The target was an HPr family phosphocarrier protein from Eubacteriales.

Target sequence: MKEEVNGMSKKEIIVSNVSEEHNNPIAELVQVACRFDSEIILESDNRRINAKSIMGIMAFNPSKGMTVNIEANGEDEQEALVAMEKFLVCE

Starting minibinder sequence: SNAVEARVRGILREARPIIEKIAAVVHREFGIPEQIVINFLEYAMEIAAKSALFYLRKFKREAEEEGSPELVELLQEDIKLGKKVGKALGLQ

Predicted starting complex, target first:
Amino acid sequence: MKEEVNGMSKKEIIVSNVSEEHNNPIAELVQVACRFDSEIILESDNRRINAKSIMGIMAFNPSKGMTVNIEANGEDEQEALVAMEKFLVCE
Amino acid sequence: SNAVEARVRGILREARPIIEKIAAVVHREFGIPEQIVINFLEYAMEIAAKSALFYLRKFKREAEEEGSPELVELLQEDIKLGKKVGKALGLQ
């Protein structure tokens, strides 16, 4: 489900088999996020983290079955949101 | 080649005690499970050619921003070993 709020793009996804499909999901996700100029936030339960932070992503530890809200804000926010979703749902 | 592979394996073996110390400090200071940190750093060391030390230098920058001098010092040691991996793989 996709939602835009105050000039940002948001989407809720369920994390797929990232540990099976990616060599190191944490490192690779940070690298995906860093390709974009947009600010990217991942949220699950009450935890919100900057997707460009290695320690943030480590603490977040996206895992199969986890419900995650992706927020992207910037000129390339749509591309960022699509890339983050594809990585996390392994598509 | 076997020689390059042996050189890289040797460097990774030398790095393991440093990686474990980093994981312990990250766990103590930030609550992150040690195995997550270990897996990340082993990956970062193994792909030094592709990463151009991106992950290790970024991690050190984050440690500086968090004000963790012990972690910064350990990551600097790990970066020295990461440079050796890049050199062994034919990178500068």
């Amino acid at each position: 489900m996709k939602e835009e709020v105050n000039g940002m793009s948001k989407k809720e996804i369920i994390v797929s088999n990232v540990s099976e499909e990616h060599n190191n999901p944490i490192a690779e996700l940070v690298q995906v996020a860093c390709r974009f100029d947009s600010e990217i936030i991942l949220e699950s339960d009450n935890r919100r983290i900057n997707a460009k932070s290695i320690m943030g992503i480590m603490a977040f530890n996206p895992s199969k079955g986890m419900t995650v809200n992706i927020e992207a804000n910037g000129e390339d926010e749509q591309e960022a949101l699509v890339a983050m979703e594809k990585f996390l749902v392994c598509e | 080649s076997n020689a390059v592979e042996a050189r890289v394996r040797g460097i990774l073996r030398e790095a393991r005690p440093i990686i474990e110390k980093i994981a312990a400090v990250v766990h103590r200071e930030f609550g992150i499970p040690e195995q997550i940190v270990i897996n990340f750093l082993e990956y970062a060391m193994e792909i030094a050619a592709k990463s151009a030390l991106f992950y290790l230098r970024k991690f050190k920058r984050e440690a500086e921003e968090e004000g963790s001098p012990e972690l910064v010092e350990l990551l600097q040691e790990d970066i020295k070993l990461g440079k050796k991996v890049g050199k062994a793989l034919g990178l500068q």

All structures and effects on binding described here were predicted by computation, and none was measured.

## Mutant 1: E62N

With E62N in helix 3 of the binder, predicted binding went down relative to the starting design, which served as the first template. E62 had hydrogen-bonded to target S53 and to the backbone of target I54 and M55, while resting against S53 and I54. These residues lie where a loop enters a helix, a setting in which exposed backbone amides often welcome a carboxylate. The mutant could not be placed reliably on the target, perhaps because asparagine lacks both the reach and the charge of glutamate.

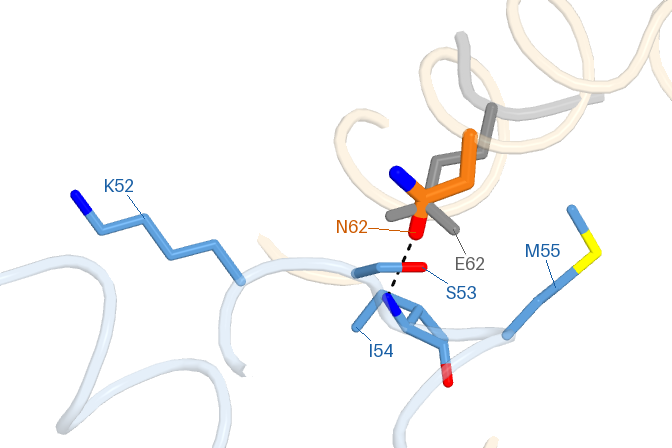
E62N beside target K52, S53, I54 and M55, with the old side chain in gray, the new one in orange and target residues in blue. These views use one predicted model apiece and draw its polar contacts as dashes; some don't hold up in repeat predictions, and the text doesn't count them.

## Mutant 2: E62W

E62W was a losing substitution for predicted binding, and the template stood. The complex was too uncertain to assign contacts to the tryptophan. Its bulky ring cannot accept hydrogen bonds as a carboxylate does, so it probably could not replace glutamate against the backbone of target I54 and M55.

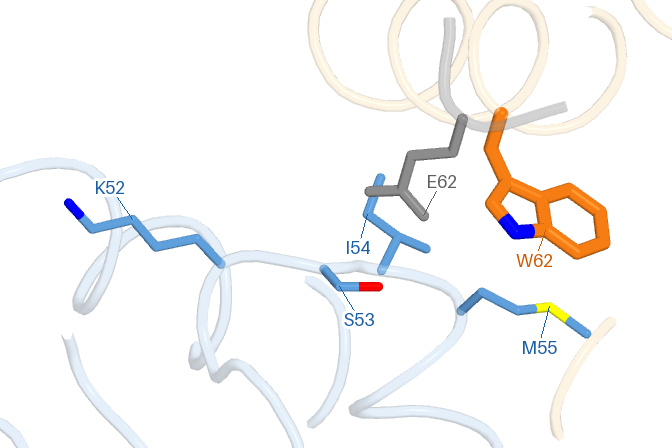
E62W with target K52, S53, I54 and M55.

## Mutant 3: E62G

If E62G were made, the prediction suggested, binding would be compromised relative to the template. Again no dependable arrangement of the complex emerged. Glycine removed the side chain that had engaged target S53, I54 and M55, and its flexibility may also have loosened the binder's helix 3. E62 was retained.

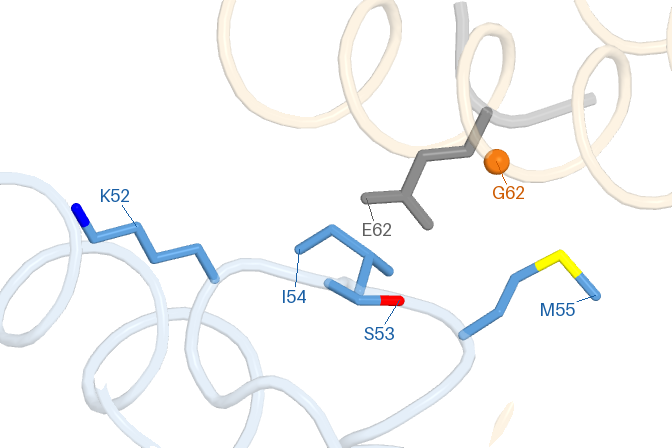
E62G with target K52, S53, I54 and M55.

## Mutant 4: E20L and Y55L

With E20L and Y55L together, predicted binding went up, and this mutant became the template. Binder position 20, in helix 1, had no persistent contact with the target as either residue. In helix 3, Y55 had lain against target A27 and hydrogen-bonded to its backbone and to target Q31, whereas L55 simply packed against Q31.

Elsewhere, binder Y43 gained contact with target E28, and binder F59 with target I54. The smaller leucine may have let these rings settle closer, offsetting the lost hydrogen bonds, but neither substitution was tested alone.

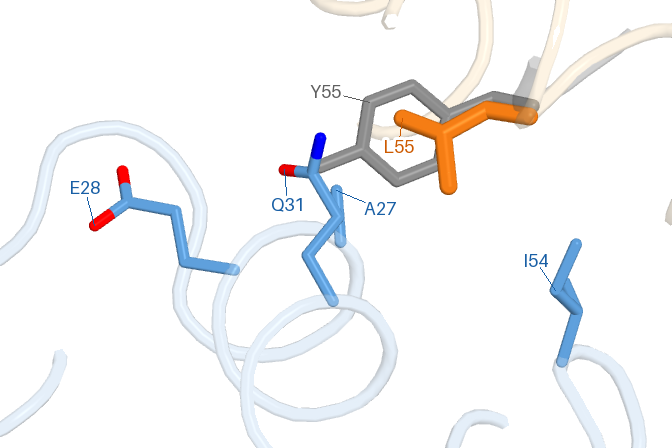
Y55L with target A27, E28, Q31 and I54.

## Mutant 5: S51P

S51P was a winner for predicted binding and was carried forward. This helix 3 position only grazed target Q31, both as serine and as proline, so the contacts did not explain the gain. Proline restricts the backbone and often bends a helix, and it may have favored a local shape that suited the interface.

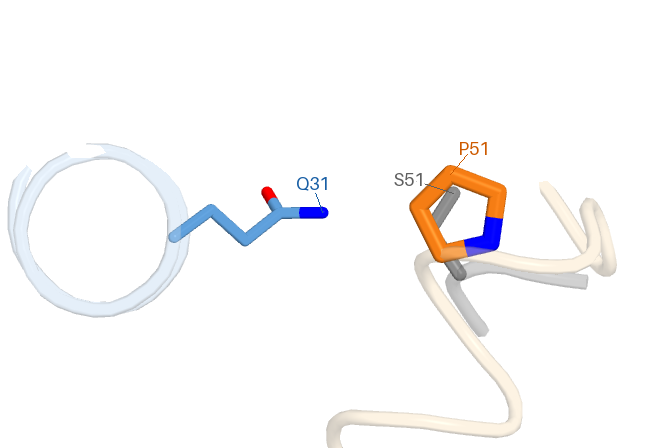
S51P with target Q31.

## Mutant 6: E62I

Were E62I introduced into the template, binding would be expected to suffer severely. Isoleucine lay against target S53 and M55, and binder K58 gained packing against target K52, but the hydrogen bonds of E62 were gone. Together with the earlier replacements, this suggested that filling the space was insufficient and that the site called for a well-placed carboxylate.

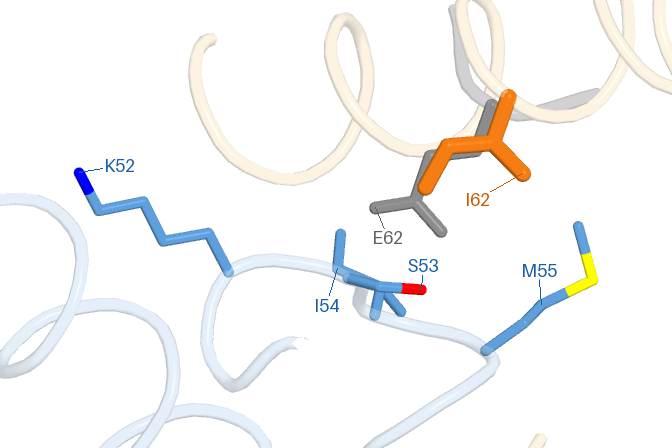
E62I with target K52, S53, I54 and M55.

## Mutant 7: L55G and E66L

With L55G and E66L, both in helix 3, predicted binding fell far below that of the template. L55 had packed against target Q31, while E66 had only brushed target M55. The mutant had no trustworthy bound position from which to read new contacts. Glycine could have cost both packing and helix stability, although its effect could not be separated from that of E66L. Neither was kept.

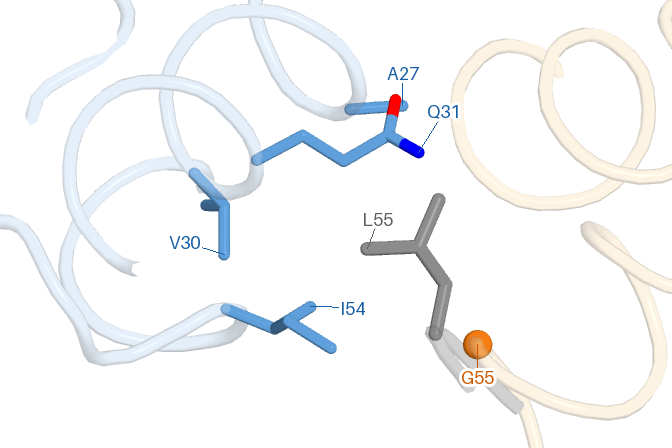
L55G, with the mutant superimposed on the template's pose, beside target A27, V30, Q31 and I54.

## Mutant 8: E5Q and L89N

E5Q and L89N made a winning pair for predicted binding, and both entered the template. Neither binder position 5 in helix 1 nor position 89 in helix 4 touched the target consistently, before or after. Removing a charge and replacing a hydrophobic side chain with an amide might have acted through the binder's own fold, but the contacts offered no explanation, and neither change could be credited alone.

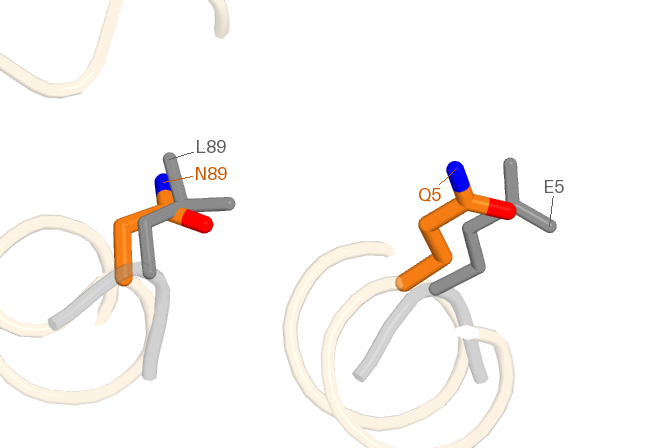
E5Q and L89N, with no target residue near enough to be drawn.

## Mutant 9: Y43N and F59V

If Y43N and F59V were made together, binding was predicted to be badly compromised, so the template stood. Y43, in helix 2, had covered target N23, N24 and A27; asparagine kept packing only against N24 and formed a hydrogen bond to the backbone of N23. F59, in helix 3, had spanned target I54, M55 and M58, of which valine reached only I54.

The binder also lost the backbone hydrogen bond from N39 to target N24, and the packing of F54 and K58 against target C34. Shrinking both aromatic residues apparently loosened the wider interface, though the share due to each was unknown.

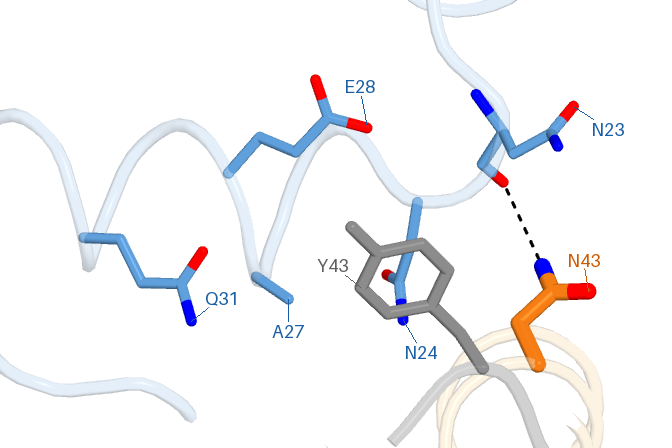
Y43N with target N23, N24, A27, E28 and Q31.

## Mutant 10: L91E

With L91E, predicted binding rose above that of the template, and the substitution was adopted. The residue sat in the loop at the binder's C-terminus, where neither leucine nor glutamate made lasting contact with the target. A charged side chain generally suits a solvent-facing tail better than a hydrophobic one, but no interface contact accounted for the result.

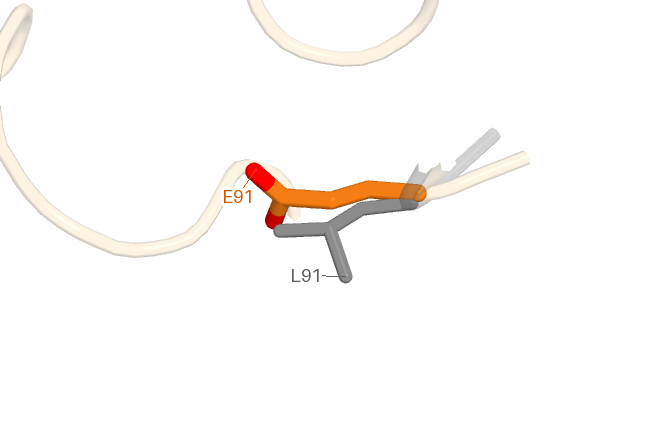
L91E, with no target residue close enough to appear.

## Mutant 11: L55V

L55V lost heavily to the template in predicted binding and was discarded. Leucine had packed against target Q31, whereas valine touched target A27 and I54 as well, so a wider set of contacts did not mean a better design. Valine branches close to the backbone and is less favorable in helices than leucine. It may have strained or shifted the binder's helix 3, although the contacts alone did not show why it fared so poorly.

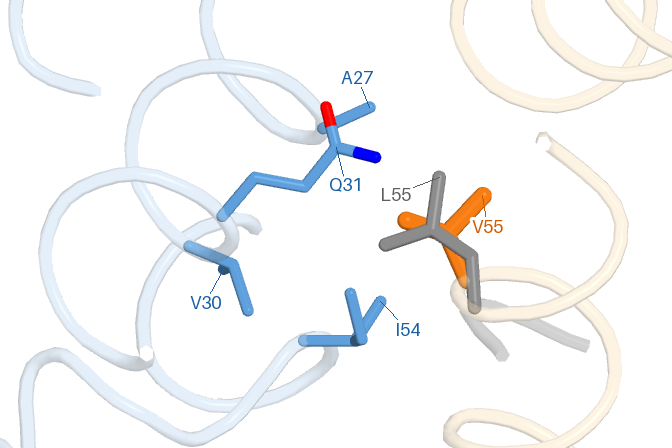
L55V with target A27, V30, Q31 and I54.

## Mutant 12: N39S and Y43H

Were N39S and Y43H both made in helix 2, binding would be expected to weaken greatly relative to the template. N39 had formed a backbone hydrogen bond with target N24, which serine scarcely reached. Histidine kept the tyrosine's packing against target N23 and N24 and hydrogen-bonded to the N23 backbone, but lost target A27 and E28. New contacts from binder F40 to target I26 and from binder L55 to target A27 evidently did not compensate, and the pair was dropped.

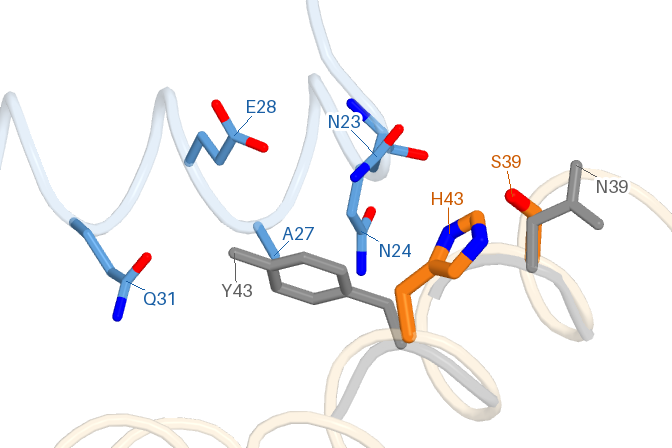
Y43H and N39S with target N23, N24, A27, E28 and Q31.

## Mutant 13: Y43H

With Y43H alone, predicted binding was again far down from the template, showing that this substitution sufficed for a large loss. Histidine hydrogen-bonded to the backbone of target N23 but packed only against N24, where tyrosine had extended across N23, N24, A27 and E28. As in the mutant carrying Y43N, a new hydrogen bond seemed a poor exchange for broad coverage by the larger ring. Y43 stayed.

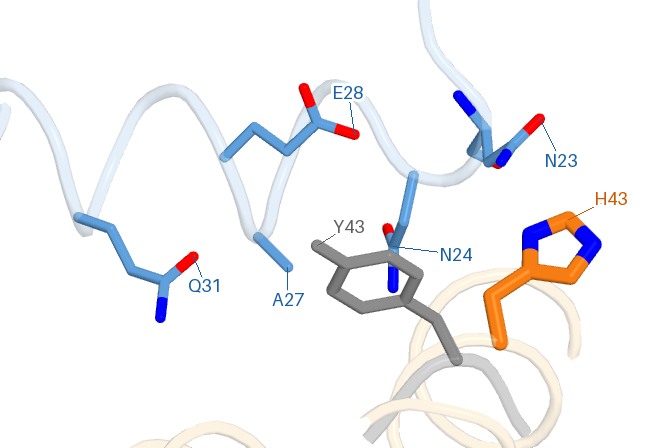
Y43H with target N23, N24, A27, E28 and Q31.

## Mutant 14: N39H and F54V

N39H and F54V were a losing combination for predicted binding, leaving the template unchanged. In helix 2, histidine preserved the backbone hydrogen bond to target N24. In helix 3, F54 had rested on target C34, but valine found no stable partner on the target. The loss of this hydrophobic contact was the more visible change, though a cost from N39H could not be excluded.

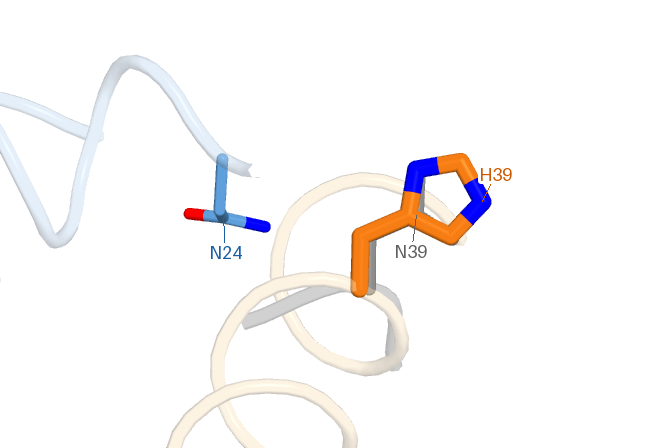
N39H with target N24.

## Mutant 15: F59Y

If F59Y were made, the prediction indicated, binding would be much weaker than the template's. Tyrosine met the same target residues as phenylalanine, namely I54, M55 and M58, but binder loop residue I32 lost its contact with target M55. The added hydroxyl was probably costly to bury in this nonpolar patch and may have disturbed neighboring packing. F59 was kept.

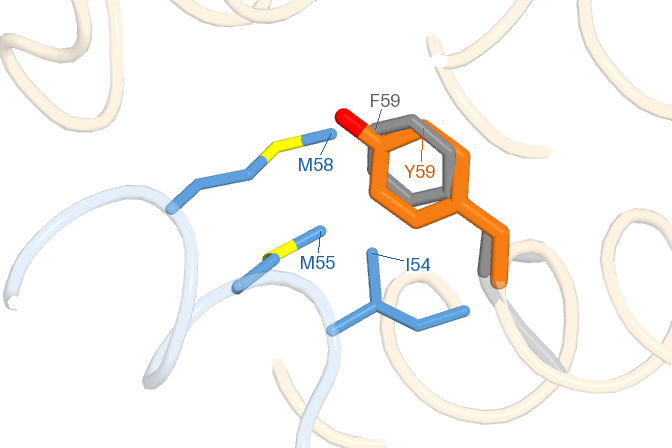
F59Y with target I54, M55 and M58.

## Mutant 16: P51N

With P51N, predicted binding dropped sharply from that of the template, and proline was retained. It had made only glancing contact with target Q31, and asparagine made no sustained contact at all. So small a difference hardly explained so large a loss. Since proline outperformed both serine and asparagine, its value plausibly lay in shaping the binder's backbone.

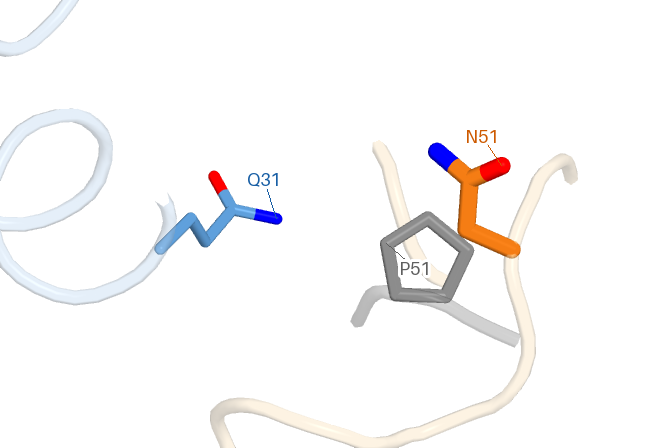
P51N with target Q31.

## The final design and the target's preferences

The best design was mutant 10, which carried E5Q, E20L, S51P, Y55L, L89N and L91E. Its predicted binding was far better than that of the starting design, and its interface was modelled with confidence.

Final sequence: SNAVQARVRGILREARPIILKIAAVVHREFGIPEQIVINFLEYAMEIAAKPALFLLRKFKREAEEEGSPELVELLQEDIKLGKKVGKANGEQ

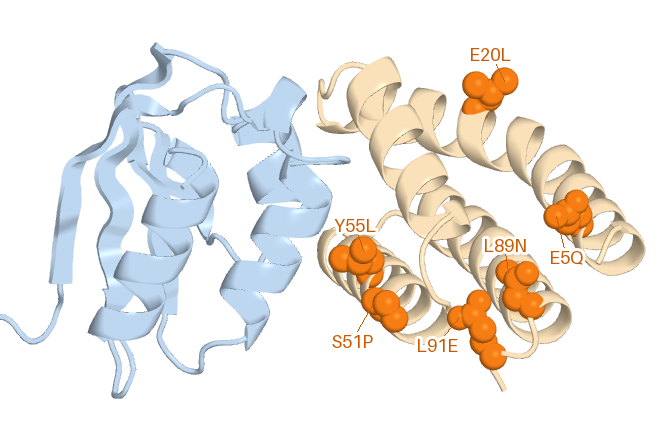
The whole final complex, with the target in pale blue, the binder in pale orange and side chains that differ from the start as orange spheres.

The predictions favored a binder that covered target I54, M55 and M58 with nonpolar side chains, using phenylalanine at position 59 alongside F30, I32, I36 and F40, which were never varied. Beside this patch, they favored glutamate at binder position 62, hydrogen-bonded to target S53 and the backbone of I54 and M55. Tyrosine was preferred at binder position 43 to span target N23, N24, A27 and E28, and leucine at 55 to meet target Q31. Binder N39 bonded to target N24, binder F54 rested on target C34, and binder K58 lay across target V30, C34, K52 and I54 while bonding to the K52 backbone, although their individual importance was not isolated.

Beyond these contacts, the predictions favored proline at binder position 51 and glutamate at 91. They disfavored every tested replacement of binder E62, a smaller polar residue at 43, an added hydroxyl at 59 and valine at 55, as well as the paired substitutions that shortened binder F54, L55 or F59.